# Tuning a nanobody against a Bacteroidales tetratricopeptide repeat protein

Target, a tetratricopeptide repeat protein from Bacteroidales: MTLPTEITHLIDKNEIEEAIVAITRLIENSHDNACLFFERGRLFWRLERRRDAISDYARAAELDPSSPAAEALEQAMTIMQFYDKSRYNP

Starting nanobody (both chains numbered sequentially): QVQLVESGGGLVRPGGSLRLSCAASGSDSRFYQRGWYRQAPGKQRELVARIIAIVRIEYADSVKGRFTISRDNAKNAVYLQMNSLKPEDTAVYYCNAIIVEDPGVEYWGQGTQVTVSS

Computed backbone of the complex, before any changes:
């Protein structure tokens, strides 16, 4: 639910890739922490790495159905479905 | 590639019950949506029930209180329990899936016929 201050500092400085690396290390030590997946998903989304974001949101929603990740997943998937249909519906 | 196979359709009298099953194979991906749609002769395919965004369940108004969607993740299956069946429930029922890796791709089964008749 809260990220370590060190990671929020990286985010505040717009060092998003470094923040993702740091969260990934935390996930390696806590594989069932829905908050870490959700927060990493938000950073991936900010970098327009949308598929990576969706994967993290889906994992977070599975781990904690009450997490905001389920709503984030639905919003992200709606956007992706719109883009895919626009590309494949001439 | 996801392959979906429905089963459990048949002929039933009004007020009866049926349970549809949909087994998925060919992927170990996470499902964004697992659902049931139906199409009656001369009508558009319509949503019956779905599990979407991993956790949220939706039903068509016409089936609320009578139909229940559920899943068994270990068997990679979803079910549609249909109670209090009416002649207007007569249709081909299709299971549907969307995986998180392919947002714009809907996978469909071949369909199973449900006929509610005296």
């Amino acid at each position: 639910m809260t990220l370590p201050t060190e990671i929020t500092h990286l985010i505040d400085k717009n060092e998003i890739e470094e923040a993702i690396v740091a969260i990934t290390r935390l996930i390696e030590n806590s594989h069932d922490n829905a908050c870490l997946f959700f927060e990493r998903g938000r950073l991936f989304w900010r970098l327009e790495r949308r598929r990576d974001a969706i994967s993290d949101y889906a994992r977070a929603a599975e781990l904690d159905p009450s997490s905001p990740a389920a709503e984030a997943l639905e919003q992200a998937m709606t956007i992706m479905q719109f883009y895919d249909k626009s590309r494949y519906n001439p | 590639q996801v392959q979906l196979v429905e089963s459990g359709g048949g002929l039933v009298r009004p007020g009866g019950s049926l349970r549809l099953s949909c087994a998925a194979s060919g992927s170990d991906s996470r499902f964004y949506q697992r659902g049931w749609y139906r199409q009656a002769p001369g009508k558009q395919r319509e949503l019956v029930a779905r599990i979407i965004a991993i956790v949220r369940i939706e039903y068509a108004d016409s089936v609320k209180g009578r139909f229940t969607i559920s899943r068994d993740n270990a068997k990679n299956a979803v079910y549609l329990q249909m109670n209090s069946l009416k002649p207007e429930d007569t249709a081909v029922y299709y299971c549907n899936a969307i995986i998180v890796e392919d947002p714009g791709v809907e996978y469909w089964g071949q369909g199973t016929q449900v006929t509610v008749s005296s």

All structures and outcomes here were computed, so they are plausible predictions that no experiment has checked.

## Candidate 1

With p.Ala53Gln in CDR2 and p.Pro103Tyr in CDR3, this candidate scored far below its parent, the starting nanobody. Ala53 had rested against target Glu74, while Pro103 lay on target Met77 and Met80 and hydrogen-bonded through its backbone to Gln81. The variant could not be placed reliably, perhaps because larger side chains crowded these spots.

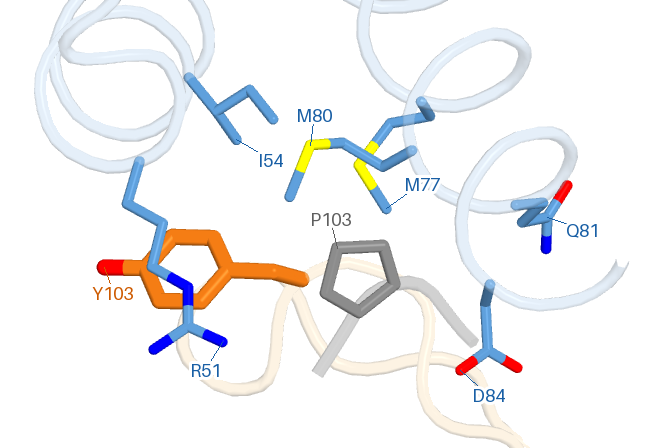
p.Pro103Tyr near target Met77, Met80 and Gln81, with the old side chain gray, the new one orange and target residues blue. Only one of the repeated predictions is pictured each time, with dashes for its possible hydrogen bonds; the description keeps to bonds found in a majority of the models.

## Candidate 2

Pairing p.Arg30Pro in CDR1 with p.Ile98Leu in CDR3 gave a score far below the parent's. Proline kept target Ala58 but lost arginine's Arg59 contact and Glu62 salt bridge, and may have strained the loop. Leu98 remained peripheral, and Pro103's hydrogen bond to target Gln81 disappeared.

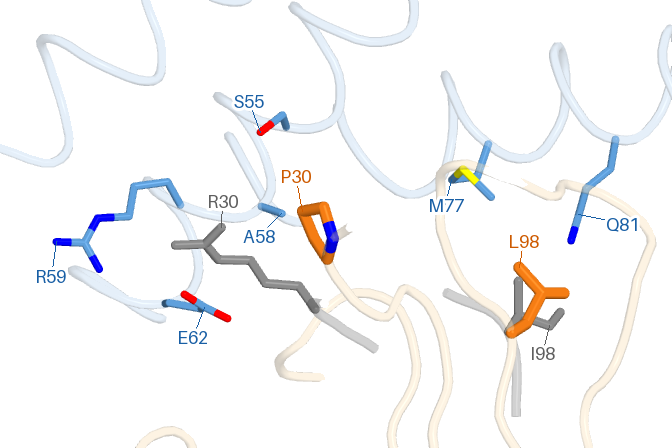
p.Arg30Pro and p.Ile98Leu with target Ala58, Arg59, Glu62 and Gln81.

## Candidate 3

The combination of p.Tyr32Arg (CDR1) and p.Ile52Val (CDR2) badly underperformed in silico. Tyr32 had covered target Leu73, Glu74 and Met77, whereas Ile52 only grazed Glu74. No dependable complex emerged; a flexible, charged side chain probably replaced the ring poorly on that largely hydrophobic patch.

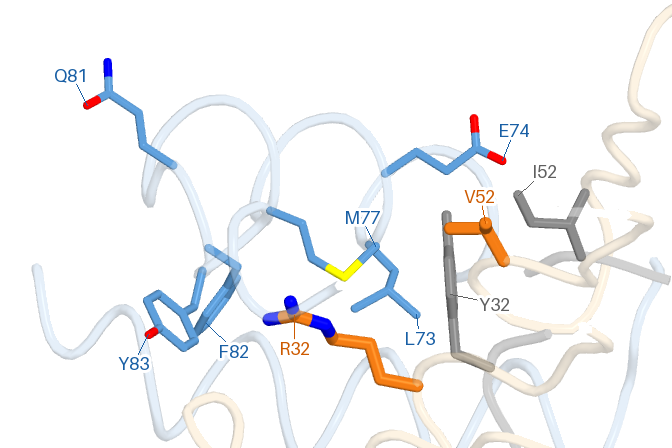
p.Tyr32Arg and p.Ile52Val with target Leu73, Glu74 and Met77.

## Candidate 4

Mutations p.Arg30Lys and p.Asp102Ala (CDR3) scored about level with the parent, which was retained. Lysine preserved the target Ala58 contact and Glu62 salt bridge while leaving the like-charged Arg59. Asp102 had no consistent partner, and alanine merely brushed target Arg51. Either positive residue seemed acceptable at 30.

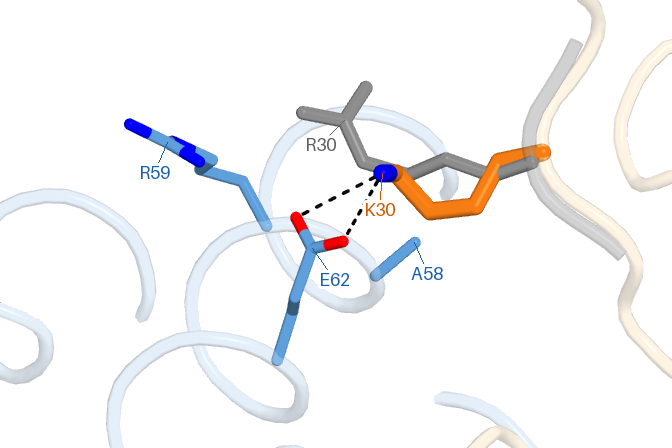
p.Arg30Lys with target Ala58, Arg59 and Glu62.

## Candidate 5

Next, p.Ile52Ser with p.Gly104Glu (CDR3) scored below the parent. Position 52 stayed marginal. Glu104 leaned on target Met80 and Asp84 but lacked glycine's backbone hydrogen bond to Asp84, and the paired acids may have repelled. Despite some new contacts elsewhere, Arg30 lost its salt bridge and binder Ile54 left target Glu62 and Leu73.

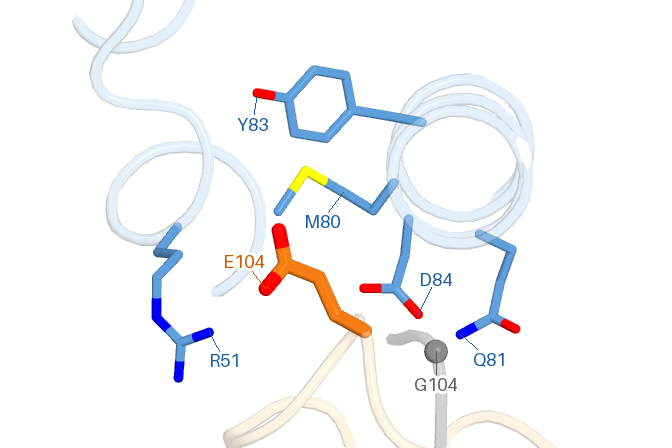
p.Gly104Glu with target Met80, Gln81 and Asp84.

## Candidate 6

Carrying p.Val55Ile (CDR2) and p.Ile99Glu (CDR3), this candidate underperformed in silico. Isoleucine kept valine's contact with target Pro65 and added Ala70, while position 99 skimmed target Met77 before and after. The contacts did not explain the decline.

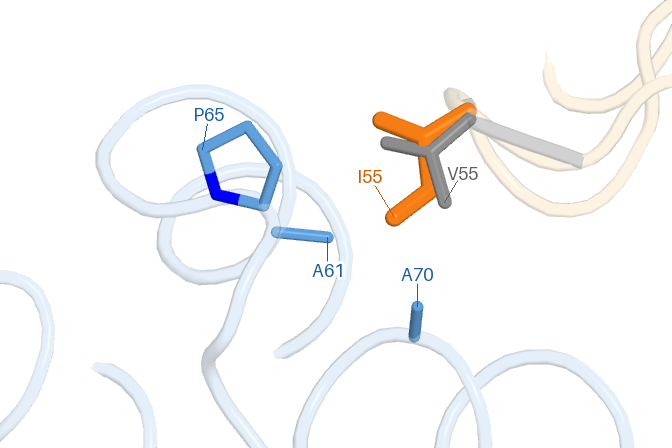
p.Val55Ile with target Pro65 and Ala70.

## Candidate 7

The CDR2 mutations p.Ile54Tyr and p.Arg56Asn together scored below the parent. Tyrosine retained target Ala61, Glu62 and Leu73 but not Ala58. Asparagine reduced the salt bridge with target Glu74 to a neutral hydrogen bond, a plausible cost beside an acidic surface.

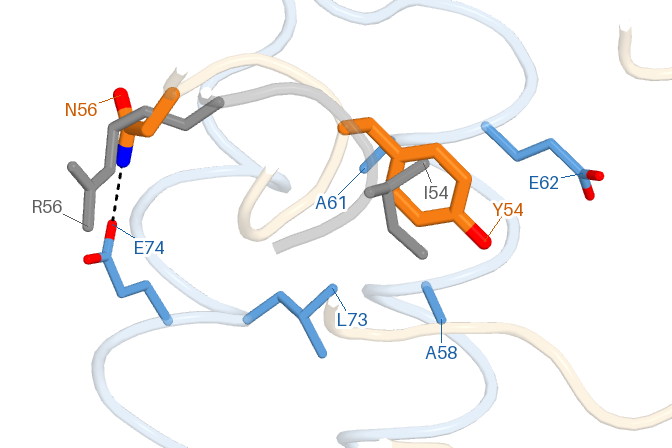
p.Ile54Tyr and p.Arg56Asn with target Ala61, Glu62, Leu73 and Glu74.

## Candidate 8

Combining p.Tyr32Gln with p.Pro103His put the score far below the parent's. The model found no trustworthy arrangement. Both original residues had lain against target Met77, so polar replacements probably suited that hydrophobic area poorly.

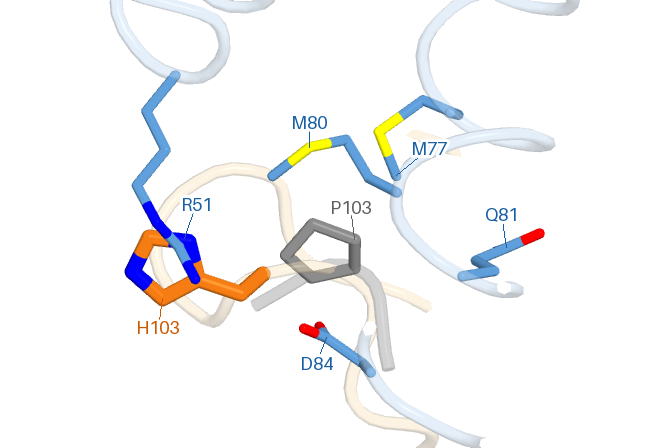
p.Pro103His, laid onto the parent's pose, with target Met77, Met80 and Gln81.

## Candidate 9

This time p.Ile54Tyr came with p.Val55Arg, and the pair outperformed the parent in silico. Tyr54 again met target Ala61, Glu62 and Leu73. Arg55 exchanged target Pro65 for Ala70 and a hydrogen bond to the Ser67 backbone, while binder Ile52 and Ala53 settled against target Glu74 and Leu73, respectively.

The contrast with candidate 7 could have come from gaining Arg55, keeping Arg56, or both. This candidate became the parent.

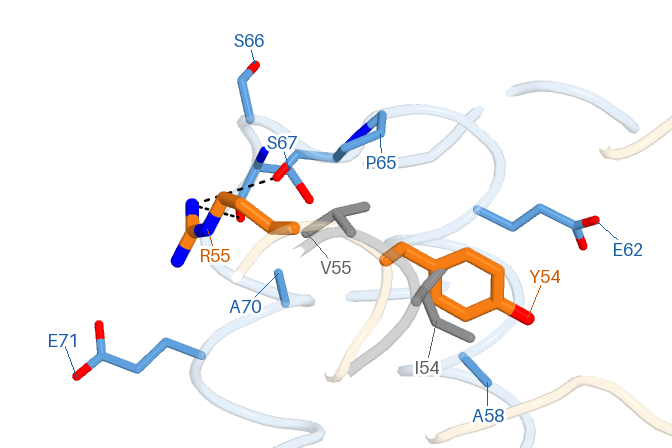
p.Ile54Tyr and p.Val55Arg with target Glu62, Pro65, Ser67 and Ala70.

## Candidate 10

Adding p.Ile52Lys and p.Val100Ile (CDR3) brought the score below the new parent's. Lys52 turned simple contact with target Glu74 into a salt bridge, and position 100 moved from target Ile54 to Ala58 and Leu73. However, binder Glu58 now approached the like-charged Glu74, and Arg30 left target Ala58 and Arg59. Those shifts may have outweighed the gains, which also included a bridge from binder Asp102 to target Arg51.

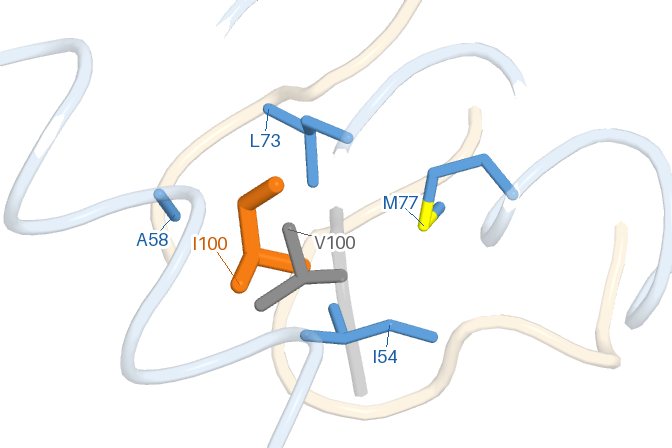
p.Val100Ile with target Ile54, Ala58 and Leu73.

## Candidate 11

Together, p.Tyr32Trp and p.Ile52Glu underperformed heavily in silico. The complex could not be modelled convincingly. Tryptophan may have been too bulky for tyrosine's place on target Leu73, Glu74 and Met77, or Glu52 may have repelled Glu74, which isoleucine had touched.

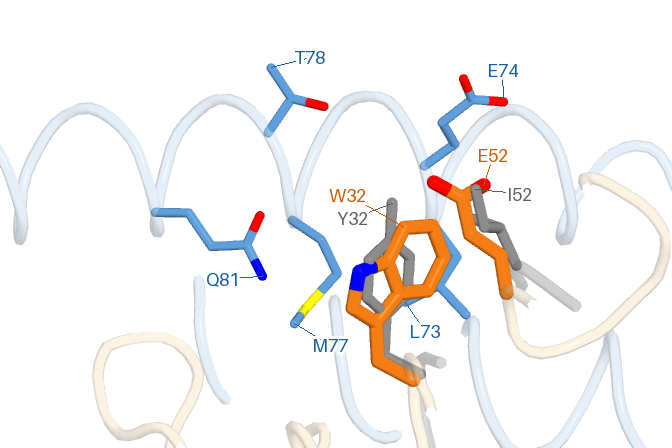
p.Tyr32Trp and p.Ile52Glu with target Leu73, Glu74 and Met77.

## Candidate 12

A candidate bearing p.Arg55His and p.Gly104Asp scored below the parent. Histidine gave up the target Ser67 bond but touched Ala70 and Glu71 and hydrogen-bonded to Glu74. Asp104 replaced glycine's backbone bond to target Asp84 with a close approach of like charges. As with Glu104, repulsion was a likely liability.

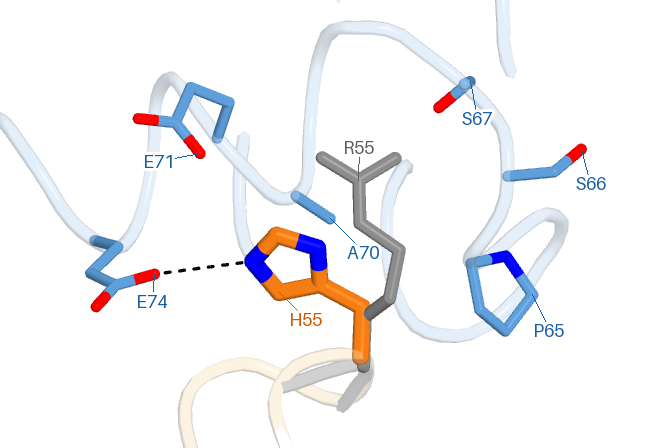
p.Arg55His with target Ser67, Ala70, Glu71 and Glu74.

## Candidate 13

At the same positions, p.Arg55Tyr and p.Gly104Ser scored above the parent. Tyrosine also relinquished target Ser67, but lay along Ala70, Glu71 and Glu74 and hydrogen-bonded to Glu74. Small, neutral serine both touched and hydrogen-bonded to target Asp84. Binder Ala53 and Arg56 gained contact with Glu74, as in candidate 12.

The broader ring and the absence of an acid at 104 could each have explained the difference from that candidate. Both mutations were carried forward.

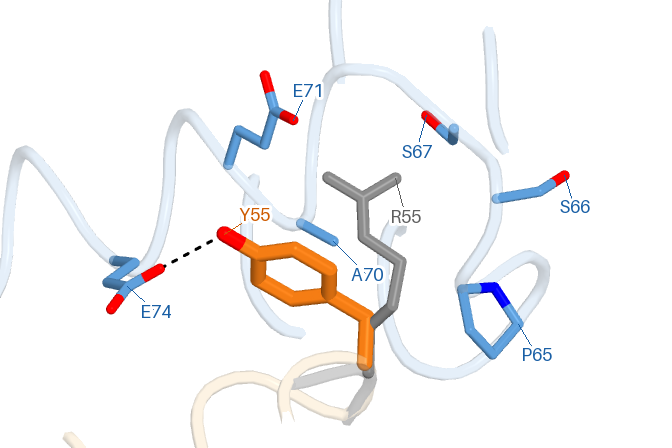
p.Arg55Tyr with target Ser67, Ala70, Glu71 and Glu74.

## Candidate 14

On this new parent, p.Ile52Gly plus p.Tyr54Lys underperformed sharply in silico. No credible placement was found. Glycine removed the side chain adjoining target Glu74, and lysine presumably could not match the ring's coverage of target Ala61, Glu62, Pro65 and Leu73.

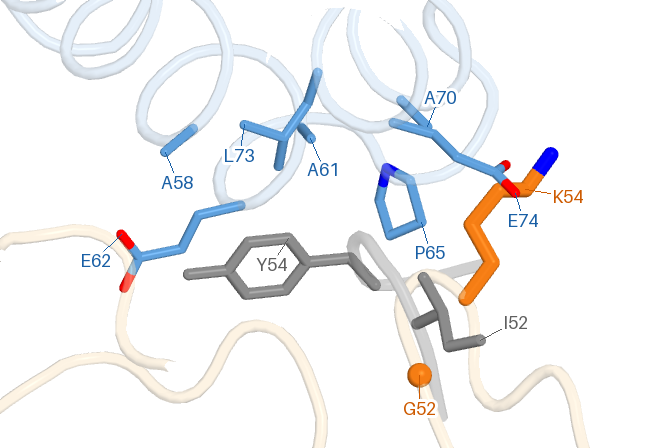
p.Tyr54Lys and p.Ile52Gly with target Ala61, Glu62, Pro65, Leu73 and Glu74.

## Candidate 15

The score fell far below the parent's with p.Tyr32Asn and p.Tyr55Ile. Both rings flanking target Glu74 were gone, along with Tyr55's hydrogen-bonding hydroxyl, and the predicted pose was too uncertain to interpret. The starting design had managed with valine at 55, making Tyr32 the likelier critical loss.

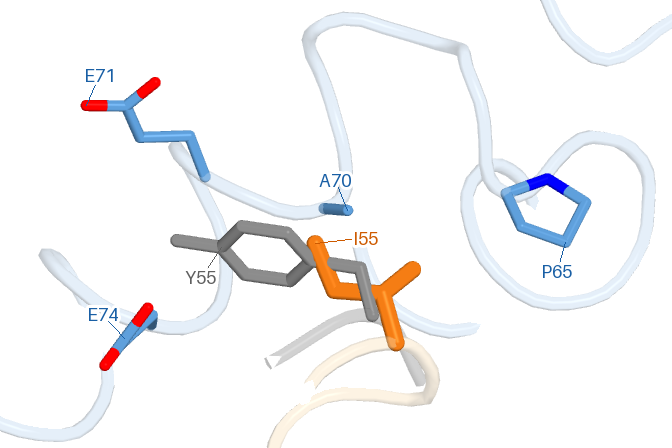
p.Tyr55Ile with target Ala70, Glu71 and Glu74.

## Candidate 16

Mutations p.Tyr54Phe and p.Glu101Val (CDR3) underperformed in silico. Phenylalanine kept all of tyrosine's partners and added target Ala58. Val101 made a backbone hydrogen bond to target Arg51, which glutamate had only grazed in this parent. The contacts offered no explanation, although losing the hydroxyl or the negative charge near Arg51 might have mattered.

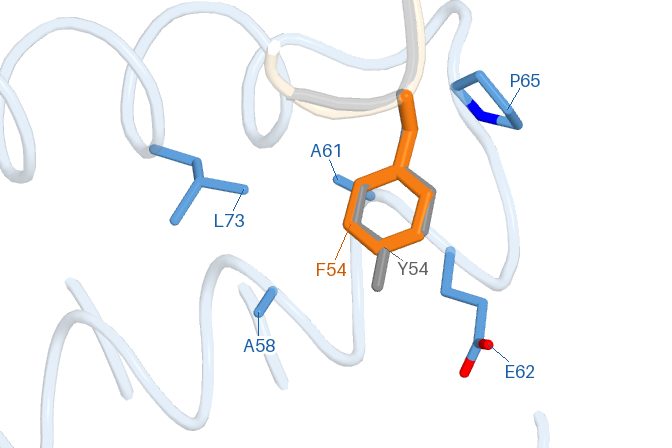
p.Tyr54Phe with target Ala58, Ala61, Glu62, Pro65 and Leu73.

## Candidate 17

With p.Arg30Trp and p.Tyr54His, the design scored far below the parent. Tryptophan touched target Ala58 and Leu73 and bonded to the Ala58 backbone, but forfeited the Glu62 salt bridge. His54 had no lasting contact, and neighboring Ala53 and Tyr55 also lost partners, suggesting that CDR2 had loosened.

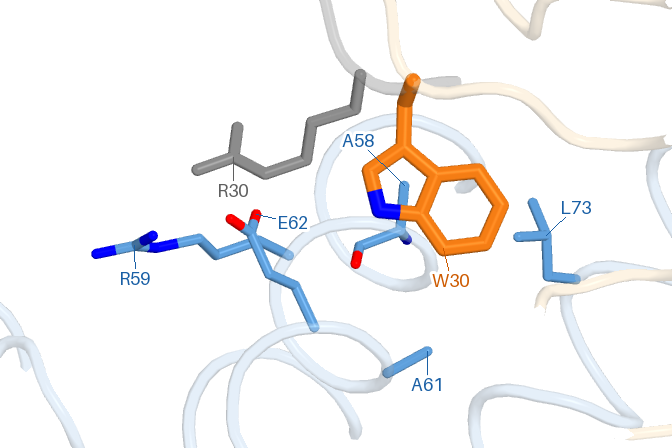
p.Arg30Trp with target Ala58, Arg59, Glu62 and Leu73.

## Candidate 18

Substituting p.Tyr32Pro and p.Tyr55His led to a score far below the parent's. Proline reached only target Met77, giving up Leu73 and Glu74. Histidine left target Ala70, Glu71 and Glu74 for Pro65 and a hydrogen bond to the Ala61 backbone. Arg30 and Tyr54 also changed partners, suggesting a shifted fit.

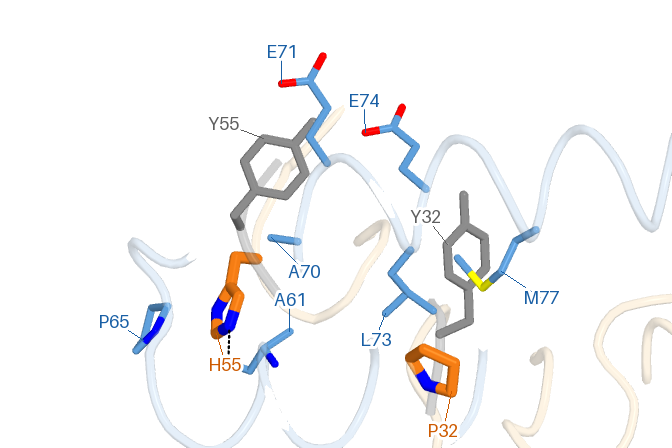
p.Tyr55His and p.Tyr32Pro with target Ala61, Pro65, Glu74 and Met77.

## The best design and what the predictions favored

Candidate 13 was the best overall. Carrying p.Ile54Tyr, p.Val55Tyr and p.Gly104Ser, it scored far above the starting nanobody, with a confidently modelled interface.

Final sequence: QVQLVESGGGLVRPGGSLRLSCAASGSDSRFYQRGWYRQAPGKQRELVARIIAYYRIEYADSVKGRFTISRDNAKNAVYLQMNSLKPEDTAVYYCNAIIVEDPSVEYWGQGTQVTVSS

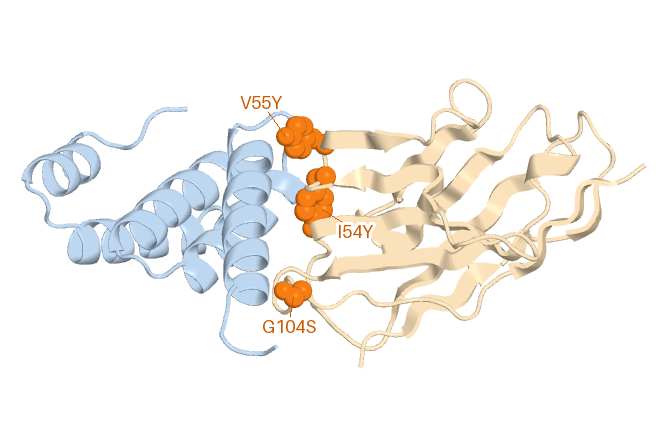
The final complex, with the target pale blue, the binder pale orange and side chains that differ from the start as orange spheres.

Because mutations came in pairs, individual preferences remained inferences. The predictions favored tyrosines on this mostly helical surface: binder Tyr32 over target Leu73, Glu74 and Met77; Tyr54 over Ala61, Glu62, Pro65 and Leu73; and Tyr55 along Ala70 and Glu71, hydrogen-bonding to Glu74. Between them, they favored keeping the nonpolar Ile52 and small Ala53.

The target's acids were best met by arginine or lysine at binder position 30 for Glu62, arginine at 56 for Glu74, and a small neutral residue such as serine at 104 for Asp84. In CDR3, the predictions also favored Val100 against target Ile54 and Pro103 against Met77, Met80 and Gln81.

They argued against acids at 52 or 104, against losing the positive charge at 30 or 56, and above all against replacing Tyr32 or Pro103, since every candidate that did so scored far below its parent.